# Fitting an antibody to the eIF4G MI domain

A binding site made of both greasy and charged side chains poses a chemical problem. Covering hydrocarbon tends to be favorable, but every polar group covered along with it loses water and needs a new partner. The MI domain of eukaryotic translation initiation factor 4G (eIF4G) from Arabidopsis thaliana presented such a site, with largely nonpolar helix faces bordered by lysine, arginine, threonine and glutamine.

Target sequence: QLENLSLSAIKEYYSARDENEIGMCMKDMNSPAYHPTMISLWVTDSFERKDKERDLLAKLLVNLVKSADNALNEVQLVKGFESVLKTLEDAVNDAPKAAEFLGRIFGKSVTEKVVTLTEIGRLIQ

Starting antibody Fv: VH: QVQLVQSGAEVKKPGASVKVSCKASGYTFTNSRMHWVRQAPGQGLEWIGYIDAANGKTYYNQKFKNRVTMTRDTSTSTAYMELSRLRSEDTAVYYCARISTDTGTSHDGFDIWGQGTTLTVSS VL: DIQMTQSPSSLSASVGDRVTITCKASQSKNIFGVALYNWYQQKPGKAPKLLIYADDNLASGVPSRFSGSGSGTDFTLTISPVQAEDFATYYCQQLALFSSTFGAGTKLELK

Backbone model:
């Protein structure tokens, strides 16, 4: 199941910190249409983790968009963020700082130019 | 060539209104936000608000919320800012500035500014 | 409301100097806390000119002697070395999701 593979991949990444292995996992899944859902699962999972894991995830998402093999593209990232926003109220019930944590991920993505602040604003408004 | 051309200087009395125009050319007007910024003589820059050119939604600095109205006309690629109940402290140069959402080269800086419209409010 | 404290308000420098201008924002009150910081140069009678966007990115056509740095709420514009054409007023800007605030400005004058 793609959900289990996605969550297993990010859990392993937090331990091994191997971005190439994440890229290979995504190619083996061979389901680009699932990438927005995978991103939303990773981001939502990170709300329950520590600051270090959230920083690692933010960097990973940026690097996957910038990667030469097009592991992620900007459209998929934006759709993943939109999906997280749709369920954010529920996530805040379990992780009261979820909006702040999401904002840090948005901030890293904006400063690294994989999305613009204007694009994030349009998703929220 | 990307360009913002504003309407000409205005002289108004206290209590009147002014409407400044900002005509865009050289880019897709609806891909961007149009911001308005003013600068009183000898003073710094003061952000007034913006309008999203695509959907017409506006966000104003709370200082101006009850006196400013921003609109746009997508058929002429023109943004407007109207300021009402003018006071002498509204004397300033008013700028429009774009923020682009073009893909691939998009950034969140005000990279193109209009030439400015001087407003003088005096009795 | 976000406050932007820009310092110094003015400074004098010679051509060849290294100049540092700082900007400090109060904490954002929006739920996501997302903002980025831009820097502008303005000469008398002219519209501002973008120098640095999204904290540390050099705008097109801007010389590499300009650089931006910082994180959180503390941001710095560095000019090194200062050239004759750099005597101007500099503004920082916080750009949040739905709002913006400029610093008060720093006038850079020839010593």
């Amino acid at each position: 199941q793609l959900e289990n593979l996605s969550l297993s991949a990010i859990k392993e990444y937090y331990s091994a910190r191997d971005e190439n292995e994440i890229g290979m996992c995504m190619k083996d899944m061979n389901s680009p249409a699932y990438h927005p859902t995978m991103i939303s699962l990773w981001v939502t999972d990170s709300f329950e983790r520590k600051d270090k894991e959230r920083d690692l995830l933010a960097k990973l998402l940026v690097n996957l968009v910038k990667s030469a093999d097009n592991a992620l593209n900007e459209v998929q990232l934006v759709k993943g963020f939109e999906s997280v926003l749709k369920t954010l109220e529920d996530a805040v019930n379990d992780a009261p700082k979820a909006a702040e944590f999401l904002g840090r991920i948005f901030g890293k993505s904006v400063t690294e130019k994989v999305v613009t602040l204007t694009e994030i604003g349009r998703l929220i408004q | 060539q990307v360009q913002l051309v504003q309407s000409g200087a205005e002289v108004k009395k206290p209590g009147a209104s002014v409407k400044v125009s900002c005509k865009a050319s050289g880019y897709t007007f609806t891909n961007s936000r149009m911001h308005w910024v003013r600068q009183a003589p000898g003073q710094g820059l003061e952000w007034i608000g913006y309008i999203d050119a695509a959907n017409g939604k506006t966000y104003y600095n709370q200082k101006f919320k009850n006196r400013v109205t921003m609109t746009r006309d997508t058929s002429t690629s023109t943004a407007y800012m109207e300021l009402s109940r003018l006071r002498s402290e509204d004397t300033a140069v008013y700028y429009c500035a774009r923020i682009s959402t073009d893909t691939g080269t998009s950034h969140d800086g005000f990279d193109i500014w209009g030439q400015g419209t001087t407003l003088t409010v005096s009795s | 409301d976000i406050q932007m404290t820009q310092s110094p308000s003015s400074l004098s420098a010679s051509v060849g100097d290294r100049v540092t201008i700082t900007c400090k924002a109060s904490q954002s009150k929006n739920i996501f806390g997302v903002a980025l910081y831009n820097w502008y140069q303005q000469k008398p009678g002219k519209a501002p000119k973008l120098l640095i966007y999204a904290d540390d990115n050099l705008a097109s056509g801007v010389p590499s002697r300009f650089s931006g740095s910082g994180s959180g709420t503390d941001f710095t514009l560095t000019i090194s070395p200062v050239q004759a054409e750099d005597f101007a007023t500099y503004y920082c800007q916080q750009l949040a999701l739905f709002s913006s605030t400029f610093g008060a400005g720093t006038k850079l004058e020839l010593k």

Numbering is sequential along each chain, rather than following an antibody scheme. All structures and changes in binding were computed predictions, and none was checked by experiment.

In the starting model, light-chain Phe32 lay among target Leu85, Leu88, Ala99, Gly103, Phe106 and Ile124, while light-chain Val34, Leu36, Leu95 and Leu97 gathered around target Leu117. Heavy-chain Asp108 hydrogen-bonded to the target backbone at Leu117 and Thr118 and to the Thr118 side chain. Heavy-chain Asp52 formed a salt bridge with target Arg122.

In each round, a script made replacements in the incumbent, the best design so far.

## Round 1

Heavy-chain Y50H, D52R and D108T, together with light-chain F32G, ranked far worse than the starting design, which remained the incumbent.

The variant could not be placed reliably, so only the old contacts offered clues. Glycine removed the light-chain ring that had filled a hydrophobic pocket. In the heavy chain, Arg52 put a positive charge where aspartate had paired with target Arg122, and Thr108 lacked the carboxylate that had held the target backbone. Tyr50 on that chain had only grazed target Gln125. Several explanations were plausible, and none was isolated.

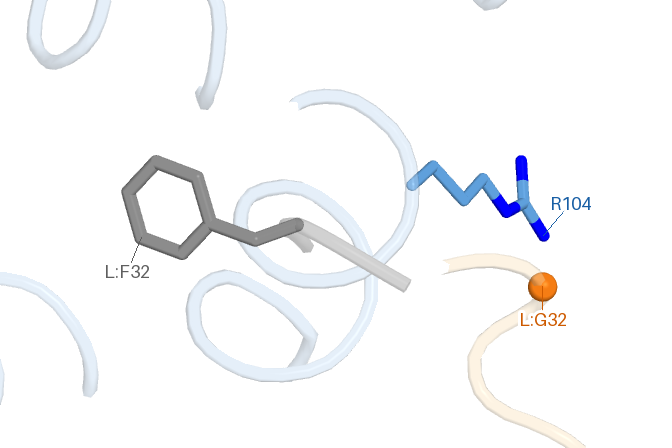
Light-chain F32G with target Arg104 and the old binder laid onto the new pose; in close-ups, the old side chain is gray, the new one orange and target residues blue. Only one of the repeated predictions is pictured each time, with dashes for its possible hydrogen bonds; a bond that most other predictions lack is treated as absent in the text.

## Round 2

Combining heavy-chain R33Q with light-chain A35V and D55A left the ranking about the same, and the replacements were not kept.

Heavy-chain Gln33 rested against target Thr118 as arginine had, suggesting that this contact did not require a charge. Light-chain position 35 still had no steady partner, and Ala55 gave up a marginal touch on target Thr111. Elsewhere, new heavy-chain hydrogen bonds to target Arg122 and Gln125 may have balanced lost light-chain packing against target Leu85 and Ala99.

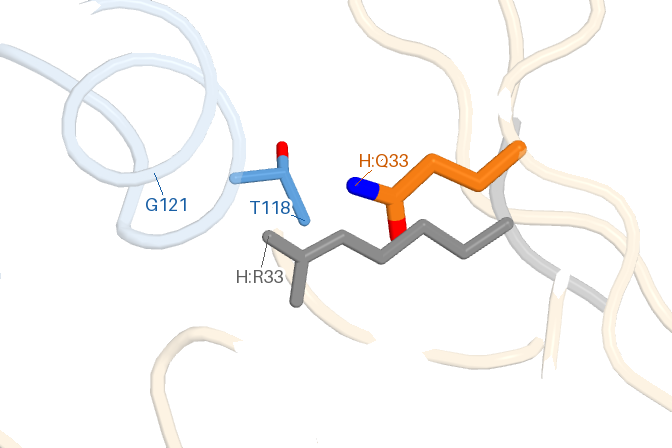
Heavy-chain R33Q with target Thr118 and Gly121.

## Round 3

Heavy-chain R33W and light-chain L97F ranked roughly level with the incumbent, which stayed in place.

Both rings covered more surface. Heavy-chain Trp33 reached beyond target Thr118 to Gly121 and Arg122, and light-chain Phe97 added target Gly121 to leucine's contacts. However, light-chain Phe98 lost Gly121, light-chain Val34 lost target Leu117, and target Gln125 changed hydrogen-bond partners. The extra bulk seemed to redistribute contacts more than improve the fit.

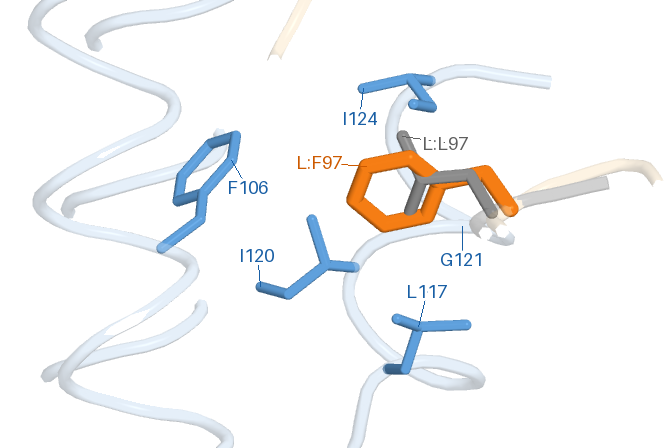
Light-chain L97F with target Phe106, Leu117, Ile120, Gly121 and Ile124.

## Round 4

With heavy-chain G104K and light-chain D55N, the design ranked better and became the incumbent.

The contacts did not explain the gain. Neither glycine nor lysine at heavy-chain 104 engaged the target steadily, and light-chain Asn55 brushed target Thr111 just as aspartate had. Both replacements made the antibody's net charge more positive, so a longer-range electrostatic effect was possible, as was a change in loop flexibility.

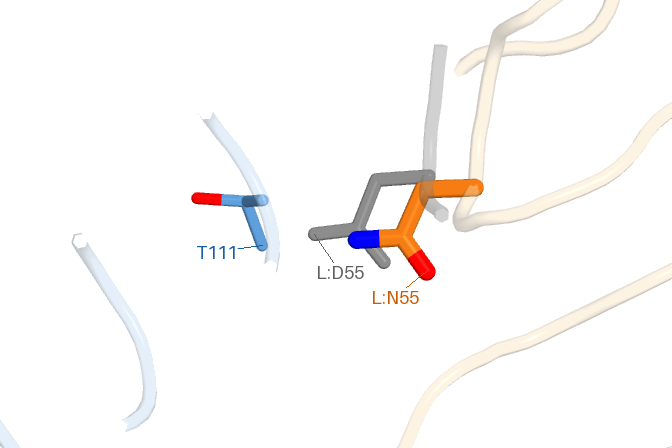
Light-chain D55N with target Thr111.

## Round 5

Heavy-chain R33W and D102G came with light-chain A35S and A96D. The combination ranked worse and was dropped.

The antibody shifted on the target. Heavy-chain Trp33 met target Thr118, Glu119 and Arg122, and heavy-chain Gly102 came just within reach of target Glu74. In the light chain, Ser35 made no steady contact, Asp96 put a charge near nonpolar target Leu117, and Phe32 lost target Leu85, Leu88 and Ala99. Poorer hydrophobic burial may have outweighed new hydrogen bonds to target Asn70 and Glu74.

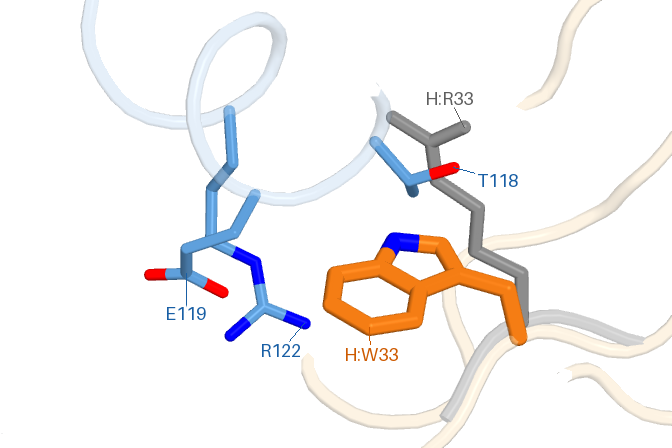
Heavy-chain R33W with target Thr118, Glu119 and Arg122, the old binder laid onto the new pose.

## Round 6

A variant carrying heavy-chain Y59H and D108Y plus light-chain L97M and F98D ranked far worse, and the incumbent held.

No dependable model of the complex emerged. Tyrosine at heavy-chain 108 was probably a poor substitute for a compact carboxylate accepting hydrogen bonds at the start of a target helix. Light-chain Asp98 also put a charge where phenylalanine had covered target Gly121, Ile124 and Gln125. The other replacements looked milder, but their share of the loss could not be separated.

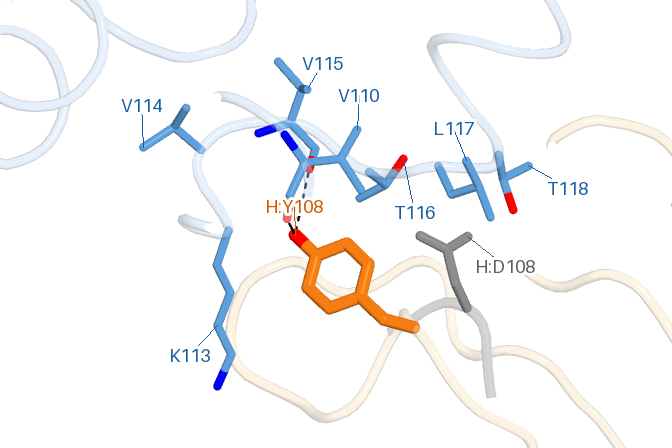
Heavy-chain D108Y with target Val110 and the stretch from Lys113 to Thr118.

## Round 7

Heavy-chain K57H and Y59Q made no clear difference to the ranking and were set aside.

Heavy-chain His57 packed against target Gln125 and hydrogen-bonded to it, where lysine had hardly reached, while position 59 stayed peripheral. Packing against target Leu102, Thr116 and Leu117 thinned elsewhere. Those losses may have cancelled the gain, or a hydrogen bond at the rim may have offered little over one to water.

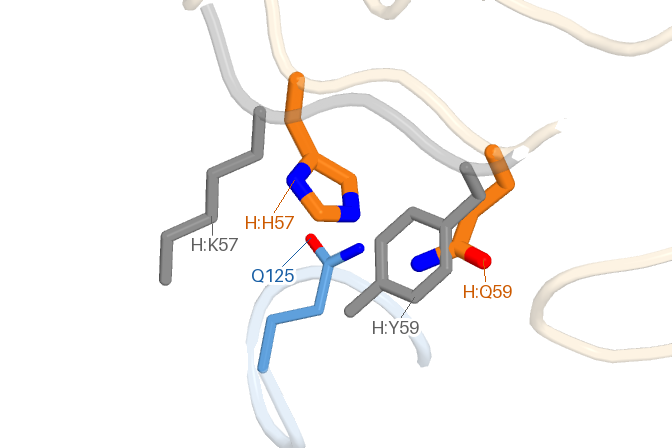
Heavy-chain K57H and Y59Q with target Gln125.

## Round 8

Pairing heavy-chain H107P with light-chain L97I gave a design that ranked worse, so neither was carried forward.

The antibody adopted a different pose. Light-chain Leu97 had lain against target Leu117 and Ile120, whereas Ile97 sat among target Ala99, Leu102, Phe106 and Ile124. Heavy-chain Pro107 lost histidine's faint contact with target Thr116. Proline restricts the backbone and may have distorted the loop beside heavy-chain Asp108, although isoleucine's different branching could also have contributed.

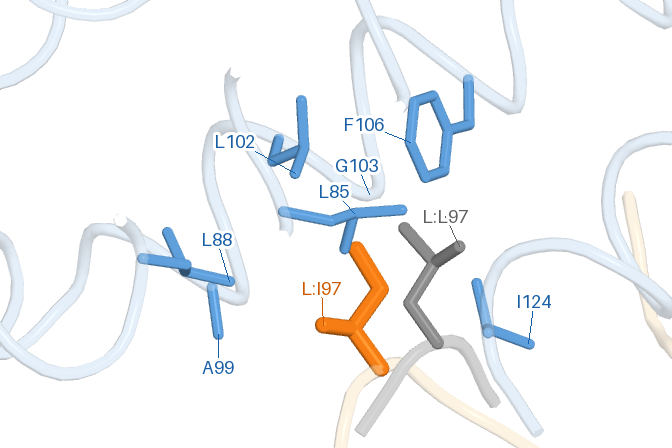
Light-chain L97I with target residues including Ala99, Leu102, Phe106 and Ile124, the old binder laid onto the new pose.

## Round 9

Heavy-chain R33W and H107R, with light-chain I31E, ranked about even with the incumbent and did not displace it.

Heavy-chain Trp33 added packing against target Leu117 and a hydrogen bond to Thr118, and light-chain Glu31 settled against target Ala99. Heavy-chain Arg107 found no steady partner, while neighboring Asp108 lost its packing against target Thr116 and its bond to the Leu117 backbone. New contacts apparently came at the expense of existing ones.

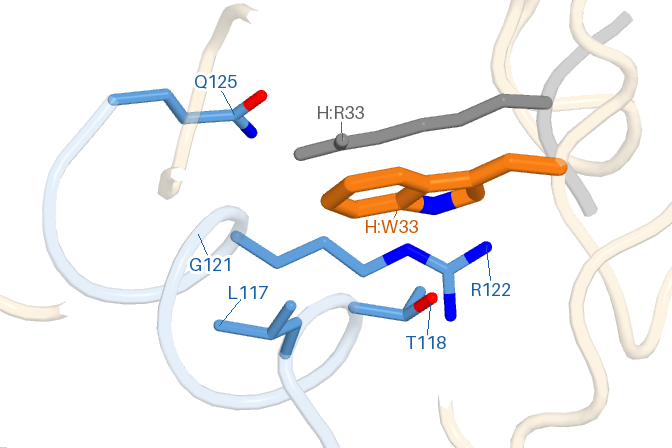
Heavy-chain R33W with target Leu117, Thr118, Gly121, Arg122 and Gln125.

## Round 10

Heavy-chain T101V and H107G were joined by light-chain A35S and A59Q. The result ranked slightly better and took over as incumbent.

Valine resembles threonine with a methyl in place of the hydroxyl, and at heavy-chain 101 it exchanged a glancing contact with target Thr116 for packing against Thr118. Heavy-chain Thr103 gained target Lys113 and Val115, perhaps because Gly107, itself still marginal, let their shared loop adjust. Light-chain Ser35 only skimmed target Leu117, and light-chain Gln59 made no steady contact. The small gain belonged to the set as a whole.

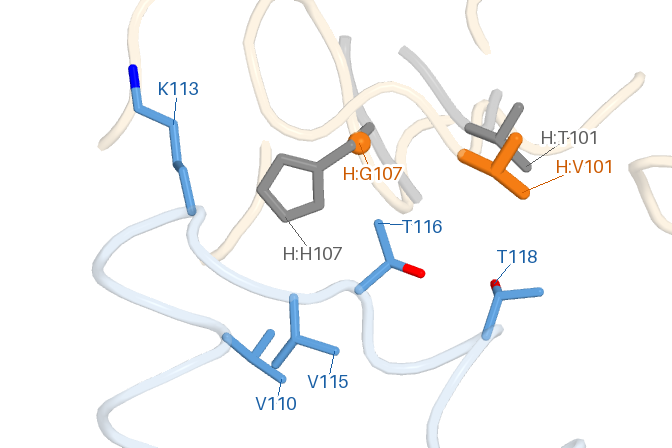
Heavy-chain T101V and H107G with target Val110, Lys113, Val115, Thr116 and Thr118.

## Round 11

After heavy-chain A54G and G107P and light-chain N57S, the design ranked worse and was discarded.

The pose changed. Heavy-chain Gly54 lost alanine's slight contact with target Arg122, light-chain Ser57 lost asparagine's packing against target Lys113, and heavy-chain Pro107 only brushed target Thr118 and Arg122. Both designs with this proline had now docked differently and ranked worse, strengthening the suspicion that it did not suit the loop, though it had not been tested alone.

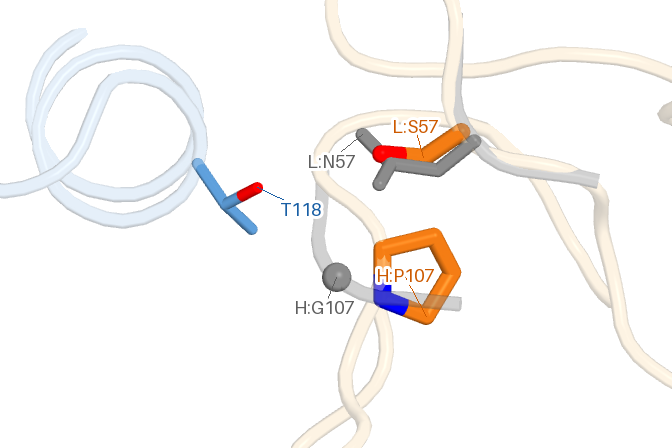
Light-chain N57S and heavy-chain G107P with target Thr118, the old binder laid onto the new pose.

## Round 12

Heavy-chain R33W with light-chain L36V and N57S ranked better, and all three entered the incumbent.

Heavy-chain Trp33 spread its broad ring across target Thr118, Gly121 and Arg122, where arginine had packed only against Thr118. The smaller light-chain Val36 kept target Leu117 but released Val110, which light-chain Val34 picked up along with target Gly107. Light-chain Ser57 kept the packing against target Lys113 and added a hydrogen bond, although light-chain Tyr53 lost that lysine. Both the tryptophan and the serine had appeared in designs that ranked worse, so any benefit from them seemed to depend on their company.

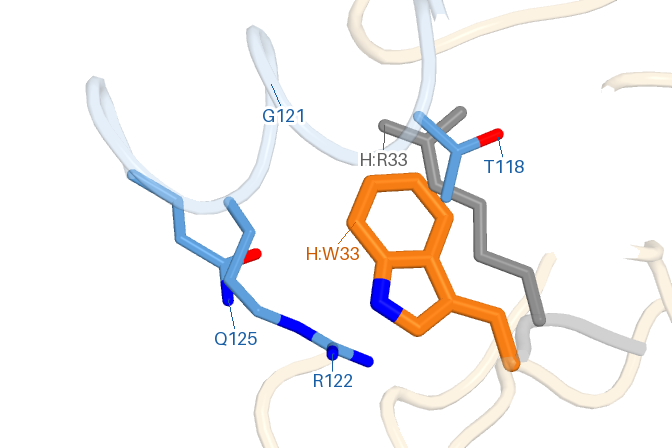
Heavy-chain R33W with target Thr118, Gly121, Arg122 and Gln125.

## Round 13

Heavy-chain S100P and V101T plus light-chain I31V left the ranking essentially unchanged, and the incumbent stood.

In the heavy chain, Pro100 made no steady contact, Thr101 hydrogen-bonded to target Arg122, and Lys104 gained a salt bridge with target Glu74. Against that, heavy-chain Thr103 lost its packing on target Lys113, Val115 and Thr116, and the shorter light-chain Val31 scarcely reached target Ala99. Polar gains and packing losses appeared to offset each other.

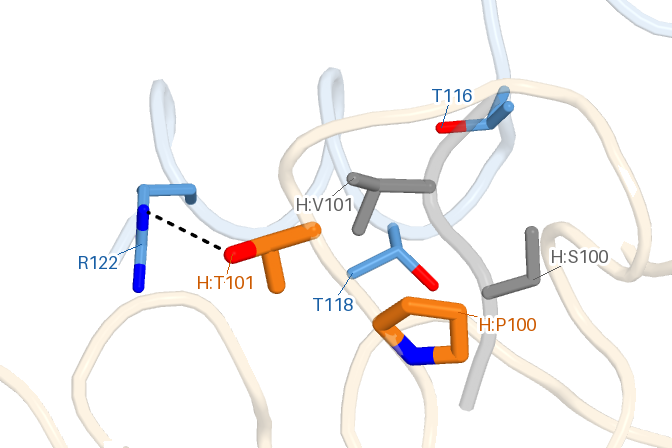
Heavy-chain V101T and S100P with target Thr116, Thr118 and Arg122.

## Round 14

Heavy-chain W33R and light-chain S35A and V36L, all returns to starting residues, ranked about the same and were not adopted.

Heavy-chain Arg33 kept only target Thr118, while both light-chain positions related to target Leu117 much as before. New hydrogen bonds from the heavy-chain backbone at Thr30 and Ser32 to target Arg122 may have compensated for the missing ring. Tryptophan therefore looked dispensable. Light-chain Ser57, the only round 12 replacement left in this variant, became a plausible contributor to that earlier gain, without being isolated.

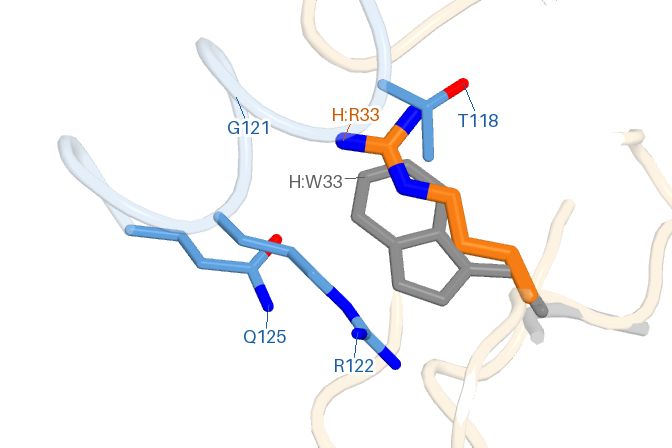
Heavy-chain W33R with target Thr118, Gly121, Arg122 and Gln125.

## Round 15

Light-chain V34I, L95I and A96W ranked on a par with the incumbent, which was retained.

Within the light chain, the larger Ile34 added target Phe106, but Ile95 drew back from target Leu117, and Trp96 made little more of that leucine than alanine had. Light-chain Phe32 also lost target Leu88 and Ala99. Extra hydrocarbon seemed to offer no net benefit in an already occupied region.

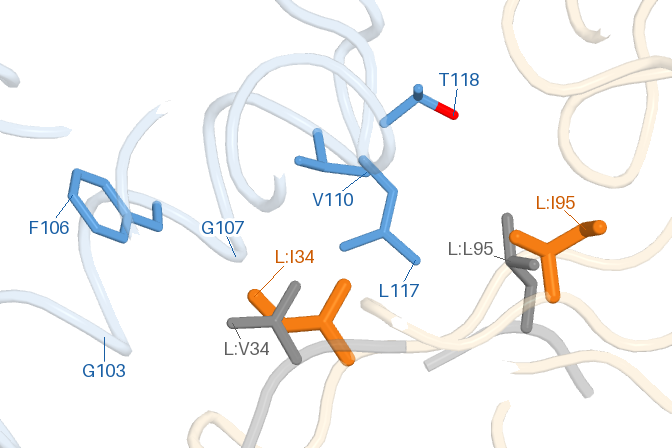
Light-chain V34I and L95I with target Gly103, Phe106, Gly107, Val110, Leu117 and Thr118.

## What this target wanted from a binder

The best design came from round 12 and ranked far better than the start in predicted binding. It carried heavy-chain R33W, T101V, G104K and H107G, and light-chain A35S, L36V, D55N, N57S and A59Q.

Final sequences: VH: QVQLVQSGAEVKKPGASVKVSCKASGYTFTNSWMHWVRQAPGQGLEWIGYIDAANGKTYYNQKFKNRVTMTRDTSTSTAYMELSRLRSEDTAVYYCARISVDTKTSGDGFDIWGQGTTLTVSS VL: DIQMTQSPSSLSASVGDRVTITCKASQSKNIFGVSVYNWYQQKPGKAPKLLIYANDSLQSGVPSRFSGSGSGTDFTLTISPVQAEDFATYYCQQLALFSSTFGAGTKLELK

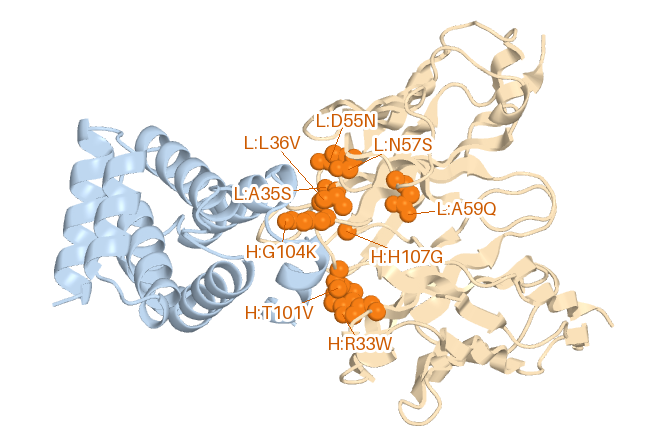
The whole final complex, with the target pale blue, the binder pale orange and side chains that differ from the start shown as orange spheres.

The predictions favored a nonpolar light-chain core: an aromatic Phe32 in the pocket lined by target Leu85, Leu88 and Phe106, hydrophobic residues at 34, 36, 95 and 97 around target Leu117, and Phe98 over target Gly121 and Ile124. Beside it, they favored keeping two heavy-chain carboxylates, Asp108 against the target backbone at Leu117 and Thr118, and Asp52 against target Arg122.

The rim allowed more variety. Target Lys113 was met by light-chain Asp56, Ser57 and the Ala54 backbone, while heavy-chain Thr103 lay along the same target loop and hydrogen-bonded to target Glu74. Heavy-chain Trp33, Ile99 and Val101 covered target Thr118, although designs with arginine at 33 or threonine at 101 ranked similarly.

Because replacements came in groups, the warnings remained inferences. The predictions disfavored designs that removed the heavy-chain carboxylates or light-chain rings, put aspartate at light-chain 96 or 98, or placed proline at heavy-chain 107. They favored preserving the core and its polar anchors while adjusting the edges, and gave no consistent reward for bulk alone.